Mutating a minibinder against Galdieria pyrrolidone-carboxylate peptidase

The binder covers a surface of Galdieria pyrrolidone-carboxylate peptidase made mostly of loops, with a few strand residues among them. This patch mixes aromatic side chains, charges of both signs and accessible backbone. All structures and binding effects here are computed, not measured, and could be mistaken.

The target sequence is: MGSLGISTDPTPRALHFHLTGFGRFQRVSENPTELLVKKFVSFCEERRGLHEAATVVTTTVATTSVTGAQLVLDELYGKLNRDKSTRNVIIHCGVDASATCYRLEERAYNEASFSCPDESGWQPRVVPIDNTKPVDSFLVTSINIQRVAEELEKKGFHVRCSEDAGRFLCNWIYYQSLTRAQQEVSVKVIFVHFPPIQDSEEIQSYCEFLLQLLNVITIQELSIVE

The 91-residue starting binder is: SSRAELESLFEEDSSVFDDLDDFPELSPSQKQQIKQLVRENRHIIINQFGGDVEVDFLRGFIRPMVQDIAKTQAKNGGKLDERVLRRNLKM

Computed backbone of the complex, before any changes:
Amino acid sequence: MGSLGISTDPTPRALHFHLTGFGRFQRVSENPTELLVKKFVSFCEERRGLHEAATVVTTTVATTSVTGAQLVLDELYGKLNRDKSTRNVIIHCGVDASATCYRLEERAYNEASFSCPDESGWQPRVVPIDNTKPVDSFLVTSINIQRVAEELEKKGFHVRCSEDAGRFLCNWIYYQSLTRAQQEVSVKVIFVHFPPIQDSEEIQSYCEFLLQLLNVITIQELSIVE
Amino acid sequence: SSRAELESLFEEDSSVFDDLDDFPELSPSQKQQIKQLVRENRHIIINQFGGDVEVDFLRGFIRPMVQDIAKTQAKNGGKLDERVLRRNLKM
Repeated sequence: MGSLGISTDPTPRALHFHLTGFGRFQRVSENPTELLVKKFVSFCEERRGLHEAATVVTTTVATTSVTGAQLVLDELYGKLNRDKSTRNVIIHCGVDASATCYRLEERAYNEASFSCPDESGWQPRVVPIDNTKPVDSFLVTSINIQRVAEELEKKGFHVRCSEDAGRFLCNWIYYQSLTRAQQEVSVKVIFVHFPPIQDSEEIQSYCEFLLQLLNVITIQELSIVE
Repeated sequence: SSRAELESLFEEDSSVFDDLDDFPELSPSQKQQIKQLVRENRHIIINQFGGDVEVDFLRGFIRPMVQDIAKTQAKNGGKLDERVLRRNLKM
């Protein structure tokens, strides 16, 4: 069994969460994931339901461009705790305007195809993110998102797994984050698409979902038998 | 731009559908399926950018989306795949 390829990391004792959202696009509407990640730590302090092994280490907002996404990834990967007893979990958050439930994204595709320019004016069409790999290739999260979704459904959330994070900045940051995580021993990454909200009070429901997501992931990671 | 200007982009003869002529393998009925799908979702498409979006920007968003839908329909034996529209709404 000399080249098993399966991680045999010991069970972590601590989980460090790194959360990202996206900023306003085209100056028109506020992205609710920006408000989510800015409010979440205060929500947890007031609500007091975060698992004792879990800590939110990074909350940051990416400018809606490849440059902004790159800067955010540089920051959070620079803040990783590489102690062997710590699991770093990166949660990227974005909005799916057509969604009626939360979506846990299984994969990111190696394709940038922007239907509009990003905030830096870049608008690729069928451009590989990693030019050493086929444009139709993809990377998969190492989190068991089916199990996570099942546990969240038991808690009363409407959540589904998805195999298509799109081909815009949500997919782009996810692909780049999964690529970087391959170079790390104790990092897992997931992208969550949030349904749109009609008023700012609905952000509390986003915060409750995210809190329970962090707790479900924490319990799952503390219980991993590989 | 006004809501009326934004909604005019979804009219049958809108320029956002001009590139459907680049897909001769699709029948007129199949091209009409694309127009109807896009029109039915006009509120979601407009609302993801808020009420202040410029009509020219929205045109530039819809036109490539229509091409993606048409290309996929052509590759799918003429069968419309509504998931291609939803892919373009993940921002």

Mutations are always in the binder, and each mutant is built on and compared with the best design so far, initially the starting sequence.

1. V53Q and L89E change two loop residues. V53 grazes target V28, while L89 packs against target S98 and shares a backbone hydrogen bond with A97. The model expects binding to fall sharply, and cannot place the mutant reliably. A new negative charge near target D96 may be unwelcome, but either mutation could be responsible.

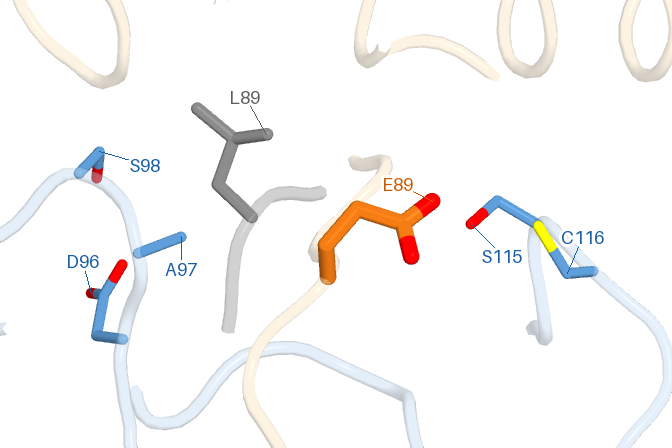
L89E is shown near target D96, A97 and S98, with the old side chain gray, the new one orange and target residues blue. Dashes in these pictures mark polar contacts in a single prediction; a bond that most other predictions lack is treated as absent in the text.

2. G50F puts a large ring on a loop glycine that lightly touches target V28 and S29. With it, the binder's predicted hold loosens greatly, and no trustworthy pose emerges. The loop may need glycine's unusual backbone freedom, or there may be no room for a ring.

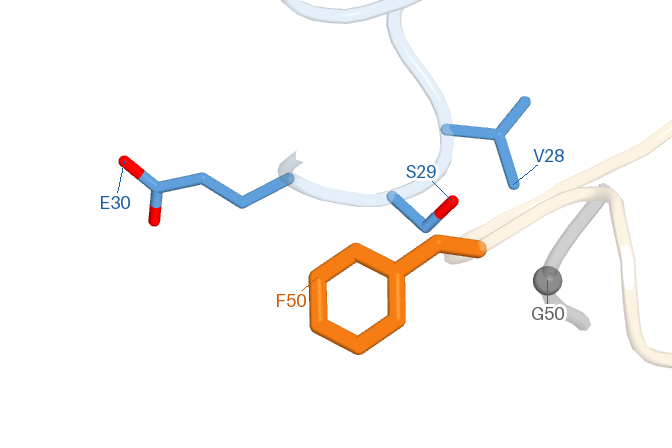
G50F is shown beside target V28, S29 and E30, with the mutant laid onto the earlier pose.

3. Q48N and K90Y come together. Q48, in helix 3, rests on target A97. K90, in the terminal loop, lies against target D96, A165 and H193, forms a salt bridge with E105 and hydrogen-bonds to the D164 backbone. In the model, the pair seems to hurt binding badly, leaving the pose uncertain. Tyrosine cannot replace lysine's charge, a plausible cause, though Q48N may contribute.

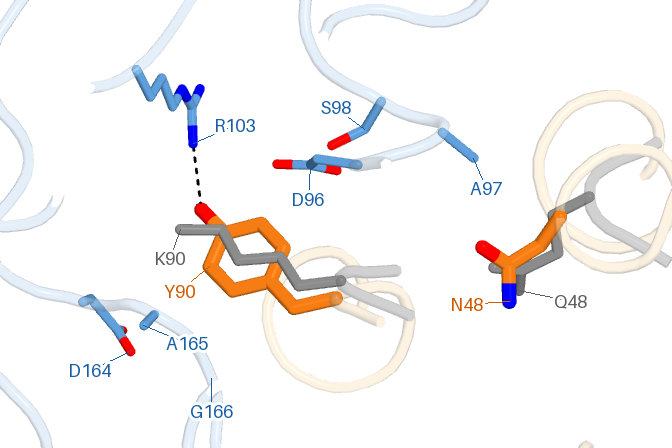
K90Y and Q48N are shown with target D96, A97, D164 and A165.

4. F61L shrinks a helix 4 residue that packs against target S115 and C116. This is a large predicted loss for binding, with no dependable placement. Leucine is also hydrophobic, so the size or flat face of the ring probably matters.

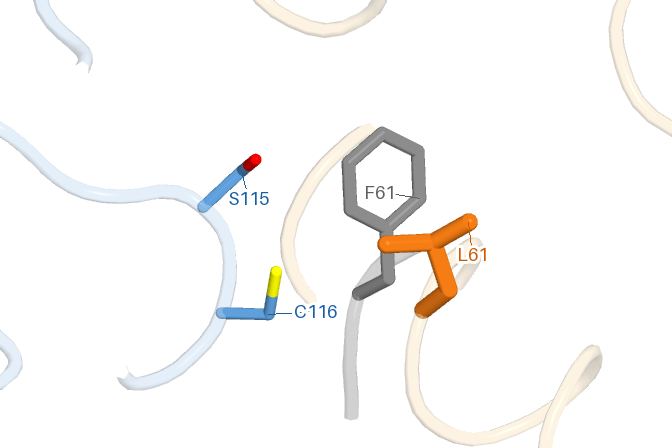
F61L is shown beside target S115 and C116.

5. Q48L and M91F alter the contact with target A97 and the binder's C-terminal residue. M91 sits against target F25 and F168 and makes a backbone hydrogen bond with V95. Predicted affinity stands above that of the best design so far, and both mutations are carried forward. F91 keeps methionine's contacts, adds target V28 and hydrogen-bonds through its backbone to N31. L48 also packs on V28, while the backbones of binder N47 and L48 bond to target S29. Binder F49 shifts from target F25 to R27 and V28, and binder F57 and F61 lose target C116. A hydrophobic cluster around V28 may explain the gain, though neither mutation can be credited alone.

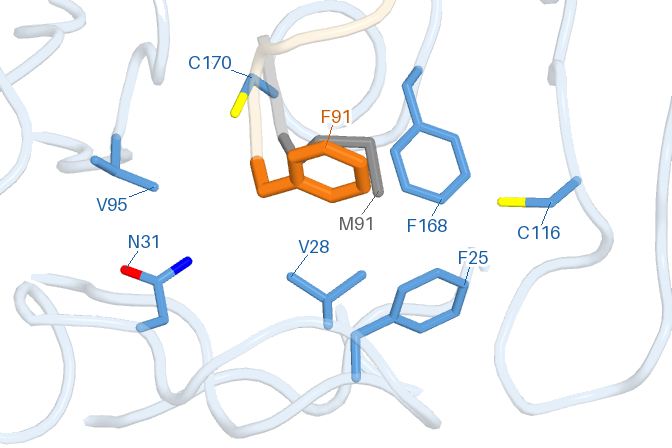
M91F is shown among target F25, V28, N31, V95 and F168.

6. K90R replaces a lysine that now forms its salt bridge with target D96, while still contacting A165, H193 and the D164 backbone. The mutant's modelled hold is weaker. Arginine keeps the salt bridge but loses A165 and the hydrogen bond, and approaches the positive target R103. Charge alone is apparently insufficient, and lysine's slimmer tip probably fits better.

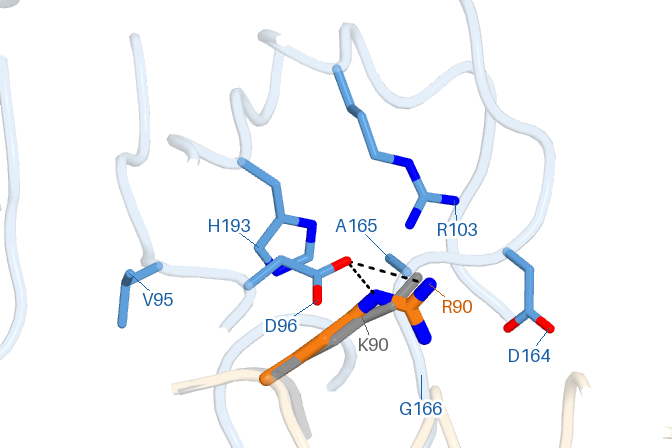
K90R is shown with target D96, R103, D164, A165 and H193.

7. G60D adds an acid to helix 4, where glycine only brushes target S115. The model expects binding to hold about steady, and the mutation is not kept. Aspartate scarcely reaches S115 either, so the position probably lies at the margin of the interface.

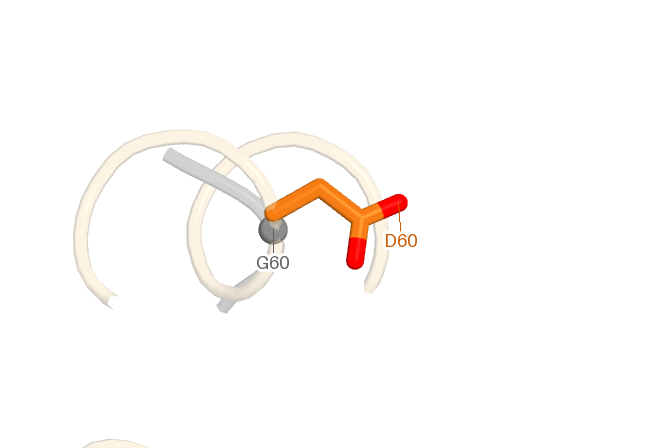
G60D is shown with no target residue close enough to draw.

8. I44Y and N88L change helices 3 and 5. I44 packs against target A97 and S98, and N88 hydrogen-bonds to target S115. With both mutations, the predicted hold stays much the same, and neither is retained. Y44 keeps only S98, while L88 packs on S115 without the hydrogen bond. Both sites may be tolerant, or opposing effects may cancel.

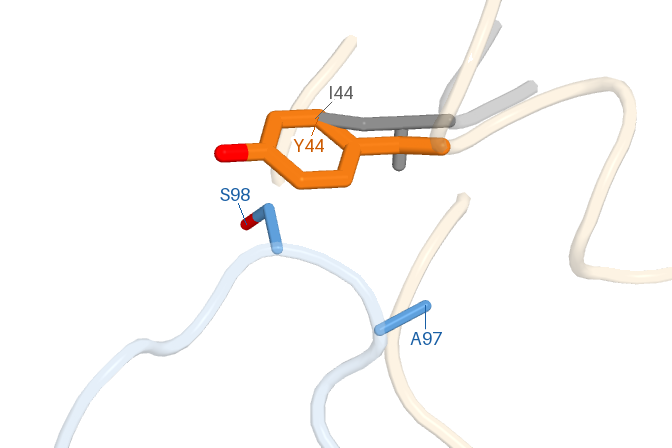
I44Y is shown beside target A97 and S98.

9. N88H and F91Q replace the asparagine bonded to target S115 and the ring lying against target F25, V28 and F168. Computationally, this seems very damaging to binding. H88 both packs on and hydrogen-bonds to S115. Q91 retains F168 and bonds to target N31, L169 and C170, but loses F25 and V28. Binder L48 also leaves V28. Disruption of the hydrophobic cluster is the likelier cause, although this pair cannot establish that.

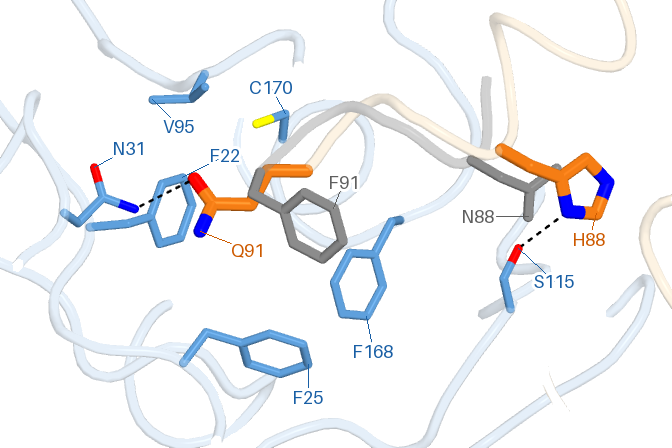
F91Q and N88H are shown with target F25, N31, S115, F168 and C170.

10. D68Y and N88T replace the helix 4 aspartate that forms a salt bridge with target R125 and the asparagine bonded to target S115. The pair is roughly binding-neutral in the prediction and is set aside. Y68 rests on target S113 and T88 on S115. Either the lost polar contacts matter little or the new packing compensates.

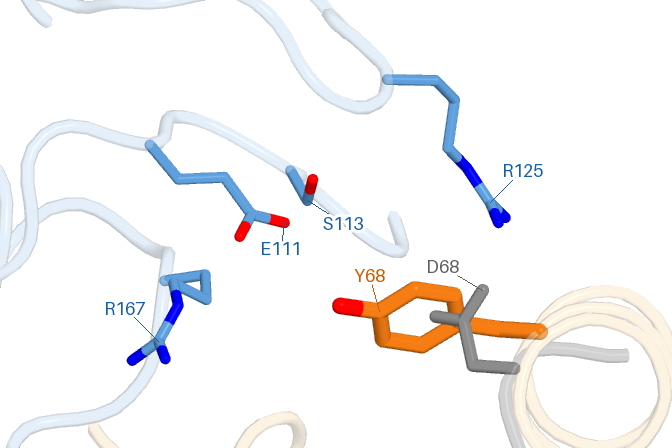
D68Y is shown near target S113 and R125.

11. F49Y and F57K alter two rings that pack on target R27, with F49 also touching V28. Expected affinity stands below that of the best design so far. Y49 only skims target F25 and C116, K57 hardly reaches Q26, and backbone bonds from binder N47 and L48 to target S29 disappear. Lysine is a poor partner for arginine, and tyrosine's hydroxyl may displace the loop, but their effects cannot be separated.

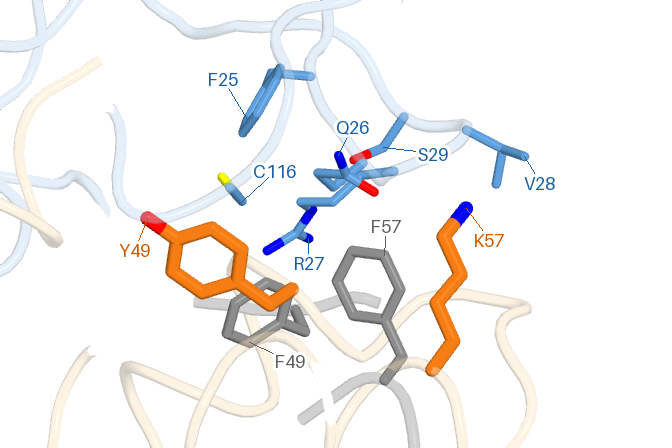
F49Y and F57K are shown near target F25, Q26, R27, V28 and C116.

12. F49P and F91S remove the ring against target R27 and V28 and the ring against F25, V28 and F168. This mutant's predicted hold is far weaker, and its position on the target is unresolved. Both substitutions shed hydrophobic surface around V28, and proline may also distort the loop.

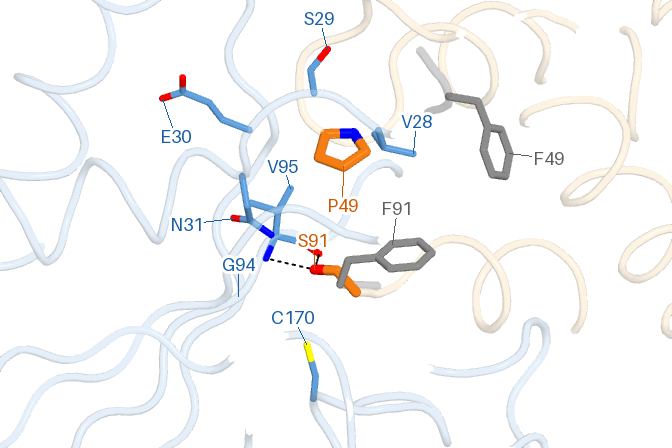
F91S and F49P are shown near target V28, S29, N31 and V95.

13. F91Q alone replaces the terminal ring packed against target F25, V28 and F168. The model expects binding to fall steeply. Glutamine hydrogen-bonds to target N31, and its backbone to L169 and C170, but all three packing contacts vanish, as do binder L48's contact with V28 and its backbone pairing with S29. Polar bonds apparently cannot replace hydrophobic filling here, and this mutation suffices to explain mutant 9.

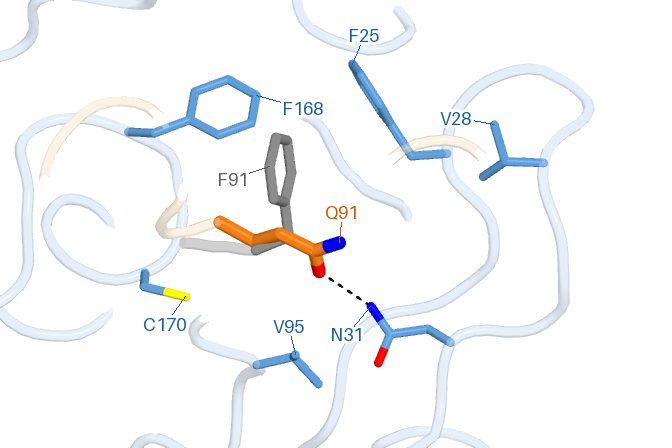
F91Q is shown among target F25, V28, N31, F168 and C170.

14. K90E and F91M reverse the charge paired with target D96 and swap the ring against target F25, V28 and F168 for the original methionine. With these present, the computed hold loosens drastically, and no credible pose remains. The starting design docks with methionine, so suspicion falls on glutamate being repelled by D96, though it is not tested alone.

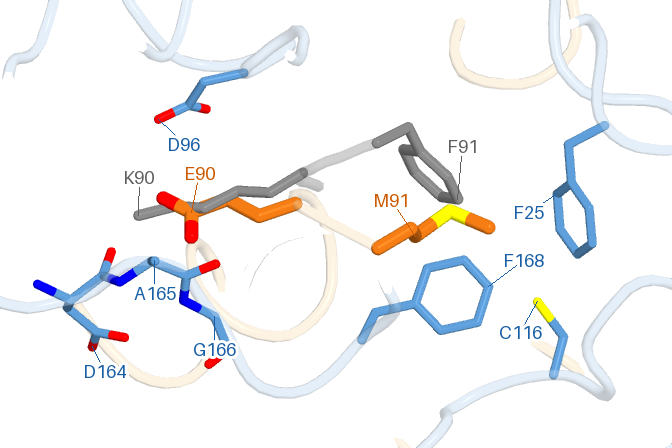
K90E and F91M are shown near target F25, D96, D164 and F168, with the mutant laid onto the earlier pose.

15. N88H alone replaces the helix 5 asparagine that hydrogen-bonds to target S115. In the model it seems to help binding, and it is carried forward. Histidine packs against S115 without the hydrogen bond. Its ring may fit well, but leucine and threonine also pack there in neutral double mutants, so the contacts do not fully explain the gain.

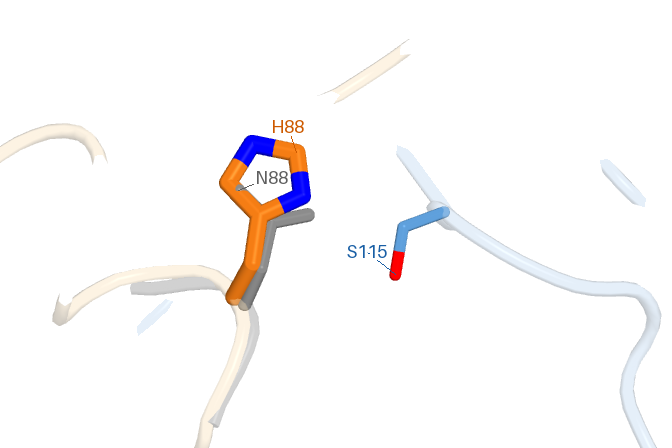
N88H is shown beside target S115.

Mutant 15 is the best design overall, carrying Q48L, N88H and M91F. It has a confidently modelled interface and is predicted to bind far better than the starting design.

Its sequence is: SSRAELESLFEEDSSVFDDLDDFPELSPSQKQQIKQLVRENRHIIINLFGGDVEVDFLRGFIRPMVQDIAKTQAKNGGKLDERVLRRHLKF

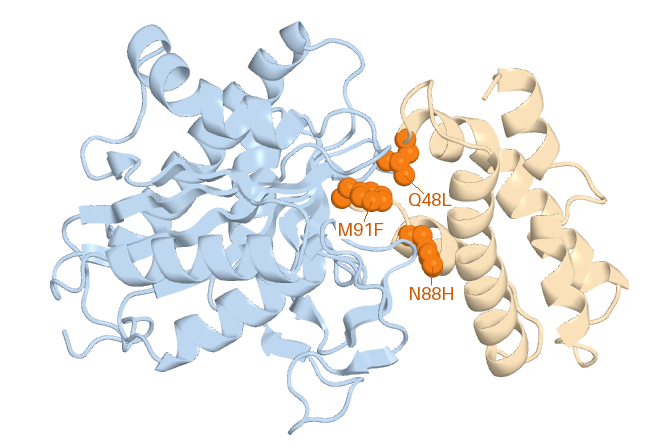
The final complex is shown with the target pale blue, the binder pale orange and side chains that differ from the start as orange spheres.

For this target, the predictions favor a large hydrophobic residue at binder position 91, with phenylalanine against target F25, V28 and F168. Beside it they favor K90, reaching target D96 and the D164 backbone. They also favor F61 against target S115 and C116, H88 against S115, and glycine at 50. On evidence from paired mutations, they prefer L48, F49 and F57 along target R27 and V28, with backbone bonds to S29. Binder position 60 appears tolerant, as, less certainly, do 44 and 68. The predictions argue against a polar residue at 91, arginine at 90, leucine at 61 and bulk at 50, and more tentatively against an acid at 89 or 90 near target D96.